The target is a hemerythrin family protein from Spirochaetales.

Target sequence: MESEDLVKWEDRYSVGIQLMDDQHKELIRLTNELYKSCLASDEAARAYFTTTIKATVDYVKYHFAAEEKLLENIKYPDIGNHKKWHESFVKQVLEDAQNFEDGKKFVPNTFVRFLKDWILSHIAVEDQNYALYIQNLKKQGVLAETIGM

Starting antibody Fv, numbered sequentially along each chain: VH: EVQLQESGPSLVKPSQTLSLTCSVTGDSVTNLAVSWIRKFPGNKLEYMGYINNDGDIYYHPSLKSRISITRDTSKNQYYLQLNSVTTEDTATYYCARGSLSYWGQGTSVTVSS VL: DIVLTQSPATLSVTPGDSVSLSCRASQSVEVWLHWYQQKSHESPRLLIKYAYILDSGIPSRFSGSGSGTDFTLSINSVETEDFGMYFCQQSYTLPYTFGGGTKLEIK

Backbone model:
């Protein structure tokens, strides 16, 4: 059946770092999986949503840890704010997961759109800032090997 | 605020059926997911199962042949039945929210001749 | 089933001490681990959810850390009201399971 993806990868989302781009694509894939499970009404689709929300939370934390390690290694000046945004988002998503498990009225479509908007906004602004920082380090010949470009 | 309270007999004879009720009160109480947990003498906790807000049910595999979890959404009540009890079913029984974020006060049940 | 092993079984301390309680899972539970306090004649009370998030109304002297298989509950400057049993619980996979508990008692 033709369930459209909520969000598609676009080249403008690239941060120019293969590892980060691959992880960003996986976040988009998981968001689309959650969206598609919201559209289904049978029992199997709801069970799939439960499993997928946990996998998404786990992957978000994995990605944030990998990204923060990269930023530490290159001594990115604004890493403190970047970590704060990561932590705030993770706490919100975990609270939403608890509400879903309690059977509270939870609007999965609203959650999935929040997830999409946050991920893309973060990628389009904060991650581009560190991509520019890395590009400048590469031009100076300092860190090309470390960032795997 | 949501409140959960367990009720039922404190003494049940071996081979009988243990029947407990969890009464839920407070704001926005309709269609909560409820879990059942028991605590044995010696502080061992065992997750027994749940009923979700859409009626889906889970039973711990070791109890599946003897346990029934049901609800009456019009009364905001949730029920636990455990058939063919033995002295090993002596425990304090709790109901809790689906995430186990909030527990009732518990009810002590002794299985004895 | 995922086995949660808590250590130590008993921890005797003086009020004002800082303590750490350990919970180890037999396989990864990622961050789906929670900590409860149970005092005598009371029901369990959620303290820490998802490894490190303080539940509403819990004093800031409690904190949690870890992910995967090794988790720690820390109490900075134990108060007399903190004595009792502490349990960890995983919600990664069904059946949910609990640790055997740590008793925090006055020295």
């Amino acid at each position: 059946m033709e369930s459209e993806d909520l969000v598609k990868w676009e080249d403008r989302y690239s941060v120019g770092i293969q590892l980060m781009d691959d992880q960003h694509k996986e976040l988009i894939r998981l968001t689309n999986e959650l969206y598609k499970s919201c559209l289904a009404s049978d029992e199997a689709a709801r069970a799939y949503f439960t499993t997928t929300i946990k996998a998404t939370v786990d992957y978000v934390k994995y990605h944030f840890a990998a990204e923060e390690k990269l930023l530490e290694n290159i001594k990115y000046p604004d890493i403190g704010n970047h970590k704060k945004w990561h932590e705030s988002f993770v706490k919100q998503v975990l609270e939403d997961a608890q509400n879903f498990e309690d059977g509270k009225k939870f609007v999965p479509n609203t959650f999935v759109r929040f997830l999409k908007d946050w991920i893309l906004s973060h990628i389009a602004v904060e991650d581009q800032n560190y991509a520019l920082y890395i590009q400048n380090l590469k031009k100076q010949g300092v860190l090309a090997e470390t960032i795997g470009m | 605020e949501v409140q959960l309270q367990e009720s039922g007999p404190s003494l049940v004879k071996p081979s009988q059926t243990l029947s407990l009720t969890c009464s839920v009160t407070g704001d926005s109480v309709t269609n909560l997911a409820v879990s059942w947990i028991r605590k044995f003498p010696g502080n061992k906790l065992e997750y027994m199962g749940y009923i979700n807000n859409d009626g889906d049910i889970y039973y711990h595999p070791s109890l599946k042949s003897r346990i029934s979890i049901t609800r009456d959404t019009s009364k905001n009540q949730y029920y636990l039945q455990l058939n063919s009890v033995t002295t090993e079913d002596t425990a304090t029984y709790y109901c809790a929210r689906g995430s186990l974020s909030y527990w009732g006060q518990g009810t002590s049940v002794t299985v004895s001749s | 089933d995922i086995v949660l092993t808590q250590s130590p079984a008993t921890l005797s301390v003086t009020p004002g001490d800082s303590v750490s309680l350990s919970c180890r899972a037999s396989q990864s539970v990622e961050v789906w681990l929670h900590w409860y306090q149970q005092k005598s004649h009371e029901s369990p009370r959620l303290l820490i959810k998802y490894a490190y998030i303080l539940d509403s109304g819990i004093p800031s002297r409690f904190s949690g850390s870890g992910s995967g298989t090794d988790f720690t509950l820390s109490i900075n400057s134990v108060e007399t009201e903190d004595f009792g049993m502490y349990f960890c619980q995983q919600s990664y996979t069904l059946p949910y399971t609990f640790g055997g508990g740590t008793k925090l008692e006055i020295k």

All structures and binding effects here are computed rather than measured, and only experiments could confirm them.

## Mutant 1

If built, would a mutant with VL K49E, Y52N, S91N and Y96W bind better than the starting design? Probably not; it is predicted to fall far short, so the start remains the parent sequence.

VL K49, in the framework, forms a salt bridge with target E95, and VL Y96 hydrogen-bonds to target E101. A glutamate facing E95 could be repelled, but the mutant cannot be placed reliably on the target, and any of the edits may contribute.

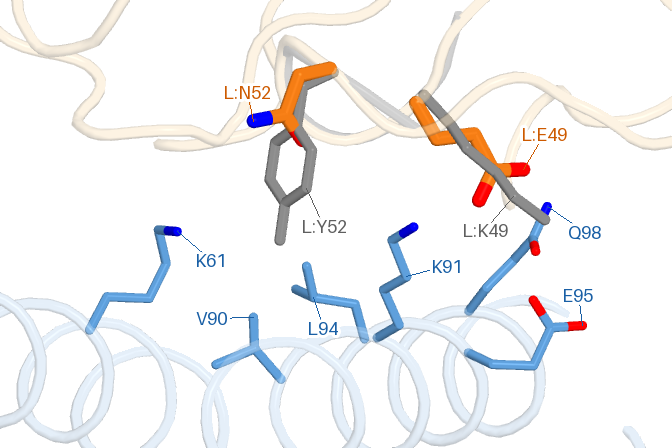
VL K49E and Y52N are laid onto the parent's pose near target K91, L94, E95 and Q98, with old side chains gray, new ones orange and target residues blue. These views use one predicted model apiece and draw its polar contacts as dashes; the text goes by what most predictions agree on, which may be fewer bonds.

## Mutant 2

What do VH S99T and VL D55E mean for binding? A large predicted decline, so neither is kept.

VH S99, in CDR-H3, rests against target E101 and hydrogen-bonds to target D102, while VL D55 makes no lasting contact. The mutant has no dependable pose, but the old contacts suggest that threonine's extra methyl group crowds a snug polar site.

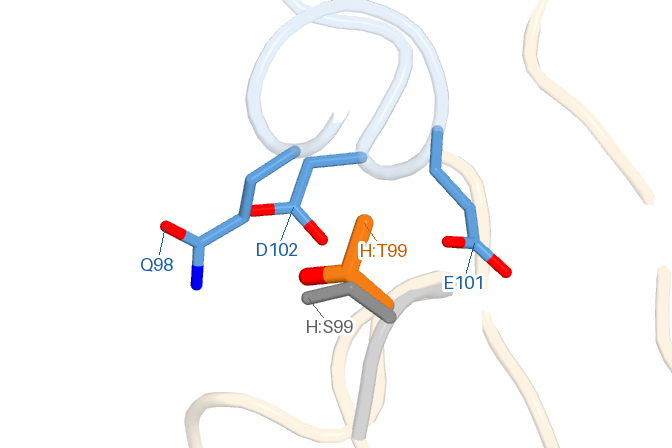
VH S99T is overlaid on the parent's pose beside target Q98, E101 and D102.

## Mutant 3

How does VH S99K with VL Y50V and I53L affect affinity? Predicted affinity drops sharply, and the parent sequence stands.

In CDR-L2, VL Y50 lies against target L94 and Q98, and VL I53 against target K91 and L94. Valine may cover too little of this helix, and lysine may be too long for the serine's site despite the nearby acids. The new contacts are too uncertain to tell.

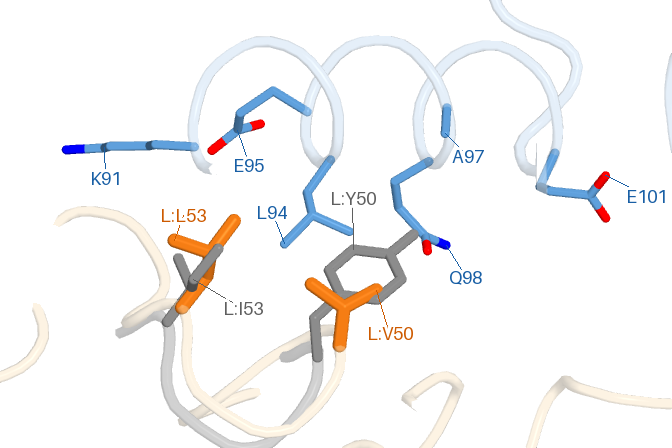
VL I53L and Y50V appear with target K91, L94, E95 and Q98.

## Mutant 4

Would VH L32P, D54E and S99G beat the parent sequence? Probably not; modelled binding is far weaker, and the edits are dropped.

VH L32 only grazes target D102, while VH D54 forms a salt bridge with target R46. No trustworthy pose emerges for the mutant. Glycine removes the VH S99 hydroxyl that bonds to D102, and proline could distort CDR-H1.

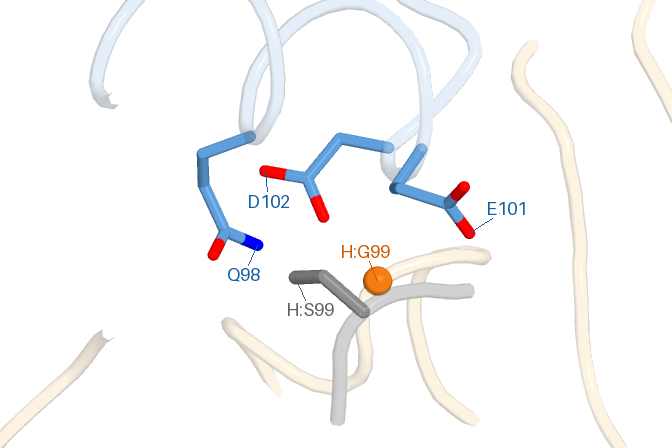
VH S99G is shown with target Q98, E101 and D102.

## Mutant 5

What follows from VH G98Q, S99N and S101D with VL Y52R? A steep decline in predicted binding, leaving the parent sequence unchanged.

VH G98, S99 and S101 all lie near target D102. Larger side chains and an added negative charge plausibly suit this acidic spot poorly, though the mutant yields no convincing pose to check.

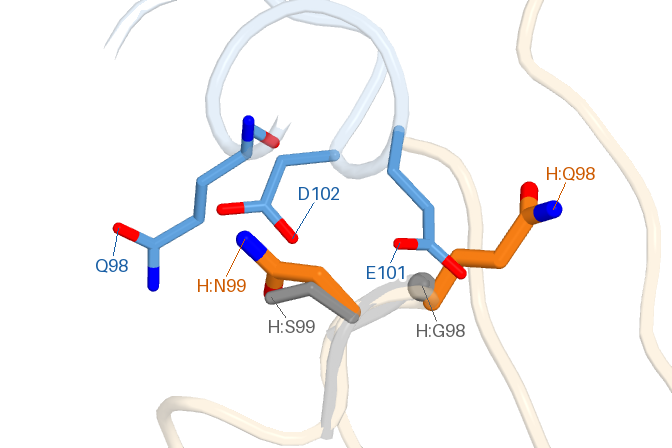
VH S99N and G98Q are laid onto the parent's pose by target Q98, E101 and D102.

## Mutant 6

What happens to affinity with VH S101G and VL I53Y, S91V and Y96D? It is expected to fall greatly, so nothing carries forward.

Aspartate replaces the CDR-L3 tyrosine that bonds to target E101, inviting repulsion. A tyrosine at VL 53 might also crowd target K91 and L94. With the mutant's placement unresolved, both explanations are tentative.

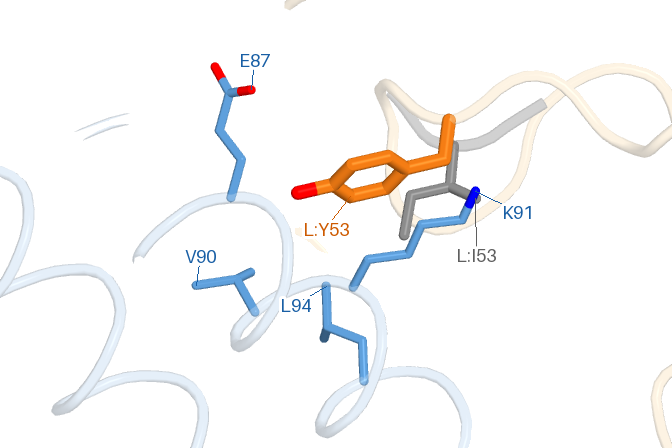
VL I53Y is drawn with target E87, V90, K91 and L94.

## Mutant 7

Would VH G98S with VL E30Q and Y96K outbind the parent sequence? Most likely, yes; predicted binding improves, and this mutant becomes the parent sequence.

VL K96 forms a salt bridge with target E101 where tyrosine offered a hydrogen bond. VL Q30 still touches target D58, without setting acid against acid. VH S98 nestles against E101 and makes a backbone hydrogen bond to target D102, both of which glycine hardly reached. Elsewhere, VL Y92 gains a backbone hydrogen bond to target K54, and VH S99 loses its packing on E101. Better charge matching is a likely reason, though no edit is tested alone.

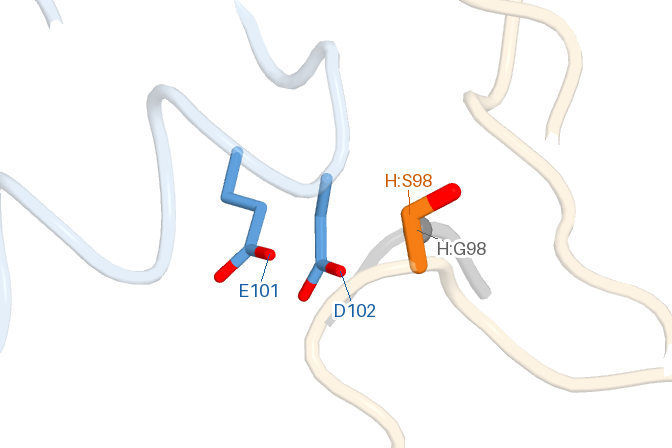
VH G98S is shown beside target E101 and D102.

## Mutant 8

What is the binding consequence of VH R97L and S98G with VL Y50F and S91D? Essentially none is predicted, so the parent sequence stays.

VL F50 keeps tyrosine's contacts with target L94 and Q98, suggesting that the hydroxyl is dispensable. VH L97 still meets target D102 and removes a positive charge near target K104. However, VH G98 gives up packing against target E101, and VL D91 puts a negative charge near that glutamate. Gains and losses may cancel.

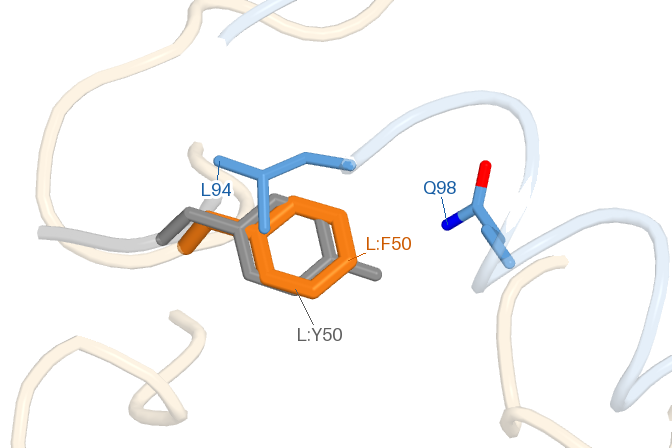
VL Y50F appears with target L94 and Q98.

## Mutant 9

How does affinity respond to VH N53S and R97Y with VL Q30N and V31I? Computed affinity increases, and these edits join the parent sequence.

VH Y97 lies against target D102 and K104, where arginine brought a like charge close to the lysine. In CDR-L1, VL N30 adds a hydrogen bond to target D58, and the larger VL I31 reaches target L94 as well as K61. These gains apparently outweigh the loss of VH N53's hydrogen bond to target R46 and most of its contact with target G103.

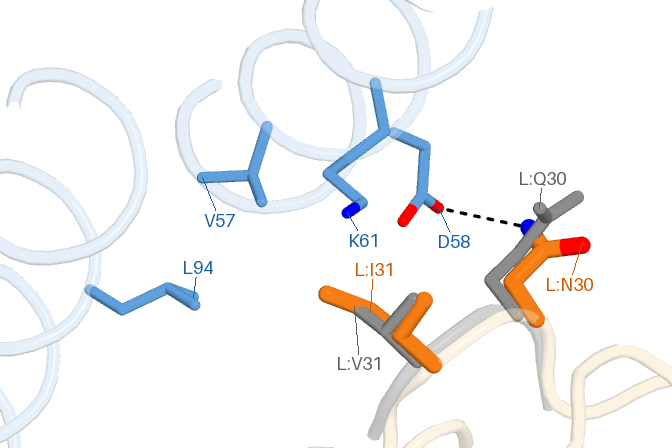
VL V31I and Q30N are drawn with target V57, D58, K61 and L94.

## Mutant 10

Would VH S98A with VL Y50V and Y52E bind more tightly than the parent sequence? Probably not; the prediction is far worse, and the edits are discarded.

In the parent, VH S98 bonds to target D102, VL Y50 covers target L94, and VL Y52 hydrogen-bonds to target E87. The mutant shifts position, and none of the edited residues holds a steady contact. Repulsion between VL E52 and target E87 may contribute, as may the missing rings.

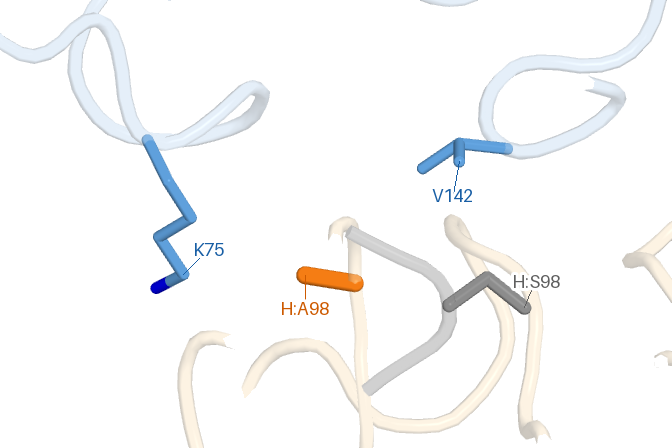
VH S98A is shown with the parent laid onto the mutant's pose and target K75 and V142 drawn.

## Mutant 11

What do VH T30G and D54N with VL Y50E bring to binding? A predicted decline, so the parent sequence is retained.

VH N54 only brushes target R46, where aspartate formed a salt bridge, and VH G30 loses threonine's faint contact with target G103. VL E50 still meets target L94, but a charged group probably suits leucine less well than a ring. VL I31 and I53 also lose their packing against target L94 and K91, respectively.

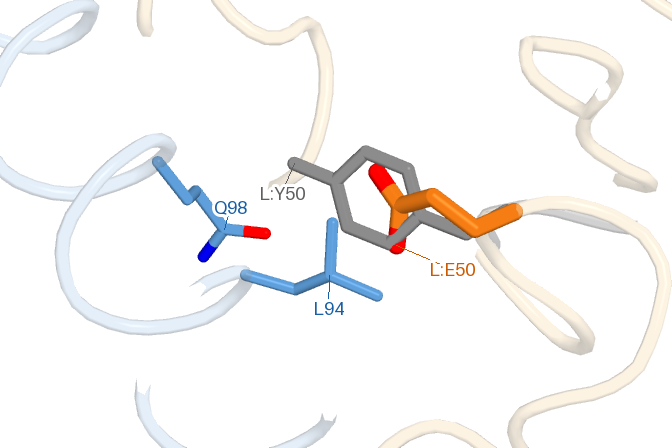
VL Y50E is shown with target L94 and Q98.

## Mutant 12

How do VL N30R, I31V, Y50I and Y92F change affinity? Modelled affinity decreases, and none is adopted.

VL R30 trades a hydrogen bond to target D58 for a salt bridge. VL I50 still touches target L94, but VL V31 and W32 no longer do, and VL F92 lacks the backbone hydrogen bond to target K54. The salt bridge and some new packing elsewhere seem too little to repay these losses.

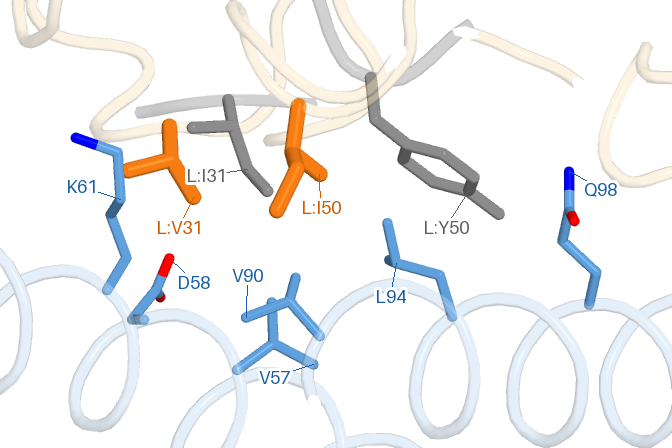
VL I31V and Y50I appear with target V57, K61, L94 and Q98.

## Mutant 13

Would VH N31Q and D54Q beat the parent sequence? Most likely, yes; binding is predicted to improve, and both edits are carried forward.

VH 31 skims target G103 before and after. VH Q54 rests against target R46, whose salt bridge passes from VH D54 to VH D56. Removing one of these neighboring CDR-H2 acids may let the other pair more favorably, although the contacts do not clearly explain the gain.

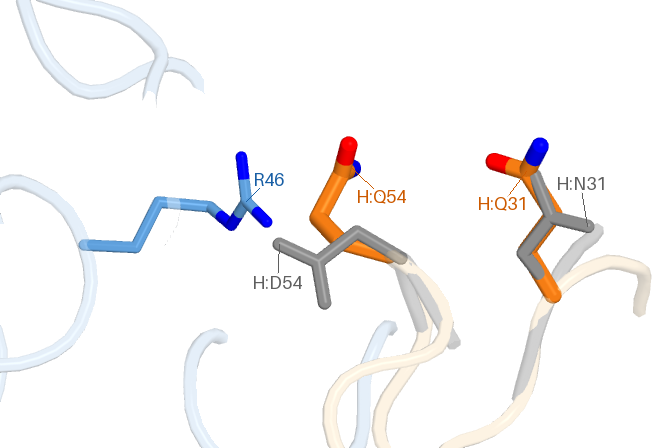
VH D54Q and N31Q are drawn with target R46.

## Mutant 14

What results from VH Q31L and D56W with VL W32L? A large decline in expected binding, so the parent sequence holds.

VL W32 spans target K54, V57, D58 and L94 and hydrogen-bonds to D58, whereas leucine reaches only K54. VH W56 lies against target D42 and E43 but forfeits the salt bridge to target R46. VL Y52 and Y92 lose their hydrogen bonds too. Removing either the broad ring or the charge pair could account for much of the drop.

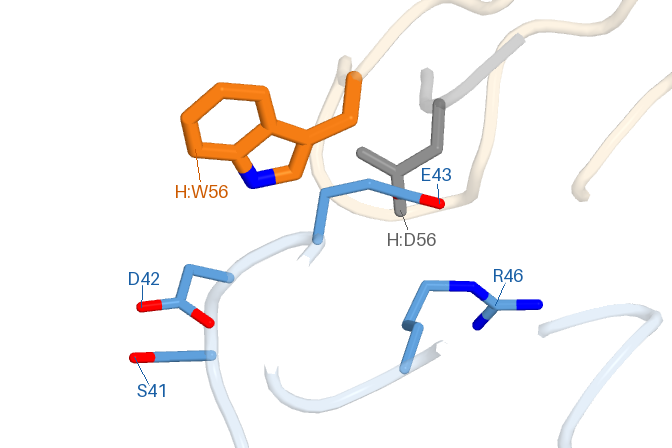
VH D56W is shown with target S41, D42, E43 and R46.

## The final design

Mutant 13 is the best overall, with far better predicted binding than the start and a confidently modelled interface. It carries VH N31Q, N53S, D54Q, R97Y and G98S, and VL E30N, V31I and Y96K.

Final sequence: VH: EVQLQESGPSLVKPSQTLSLTCSVTGDSVTQLAVSWIRKFPGNKLEYMGYINSQGDIYYHPSLKSRISITRDTSKNQYYLQLNSVTTEDTATYYCAYSSLSYWGQGTSVTVSS VL: DIVLTQSPATLSVTPGDSVSLSCRASQSVNIWLHWYQQKSHESPRLLIKYAYILDSGIPSRFSGSGSGTDFTLSINSVETEDFGMYFCQQSYTLPKTFGGGTKLEIK

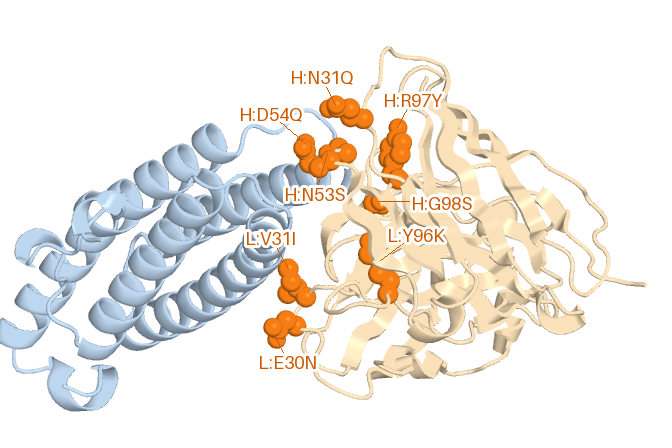
The final complex has the target in pale blue, the binder in pale orange and side chains changed from the start as orange spheres.

## What this target wants

Because the edits came in groups, these preferences are inferences. Around target E101, D102 and K104, the predictions favor small serines at VH 98 and 99, tyrosine at VH 97 and a positive charge at VL 96.

Across the helical surface bearing target D58 and L94, they favor tryptophan at VL 32, isoleucine at VL 31, an aromatic ring at VL 50 and a neutral amide at VL 30. They also favor tyrosine at VL 52 for target E87, and glutamine at VH 54 with aspartate at VH 56 for target R46.

The predictions argue against replacing VH S99, removing the rings at VL 32, 50 or 52, and placing acids opposite target D58, E87 or E95.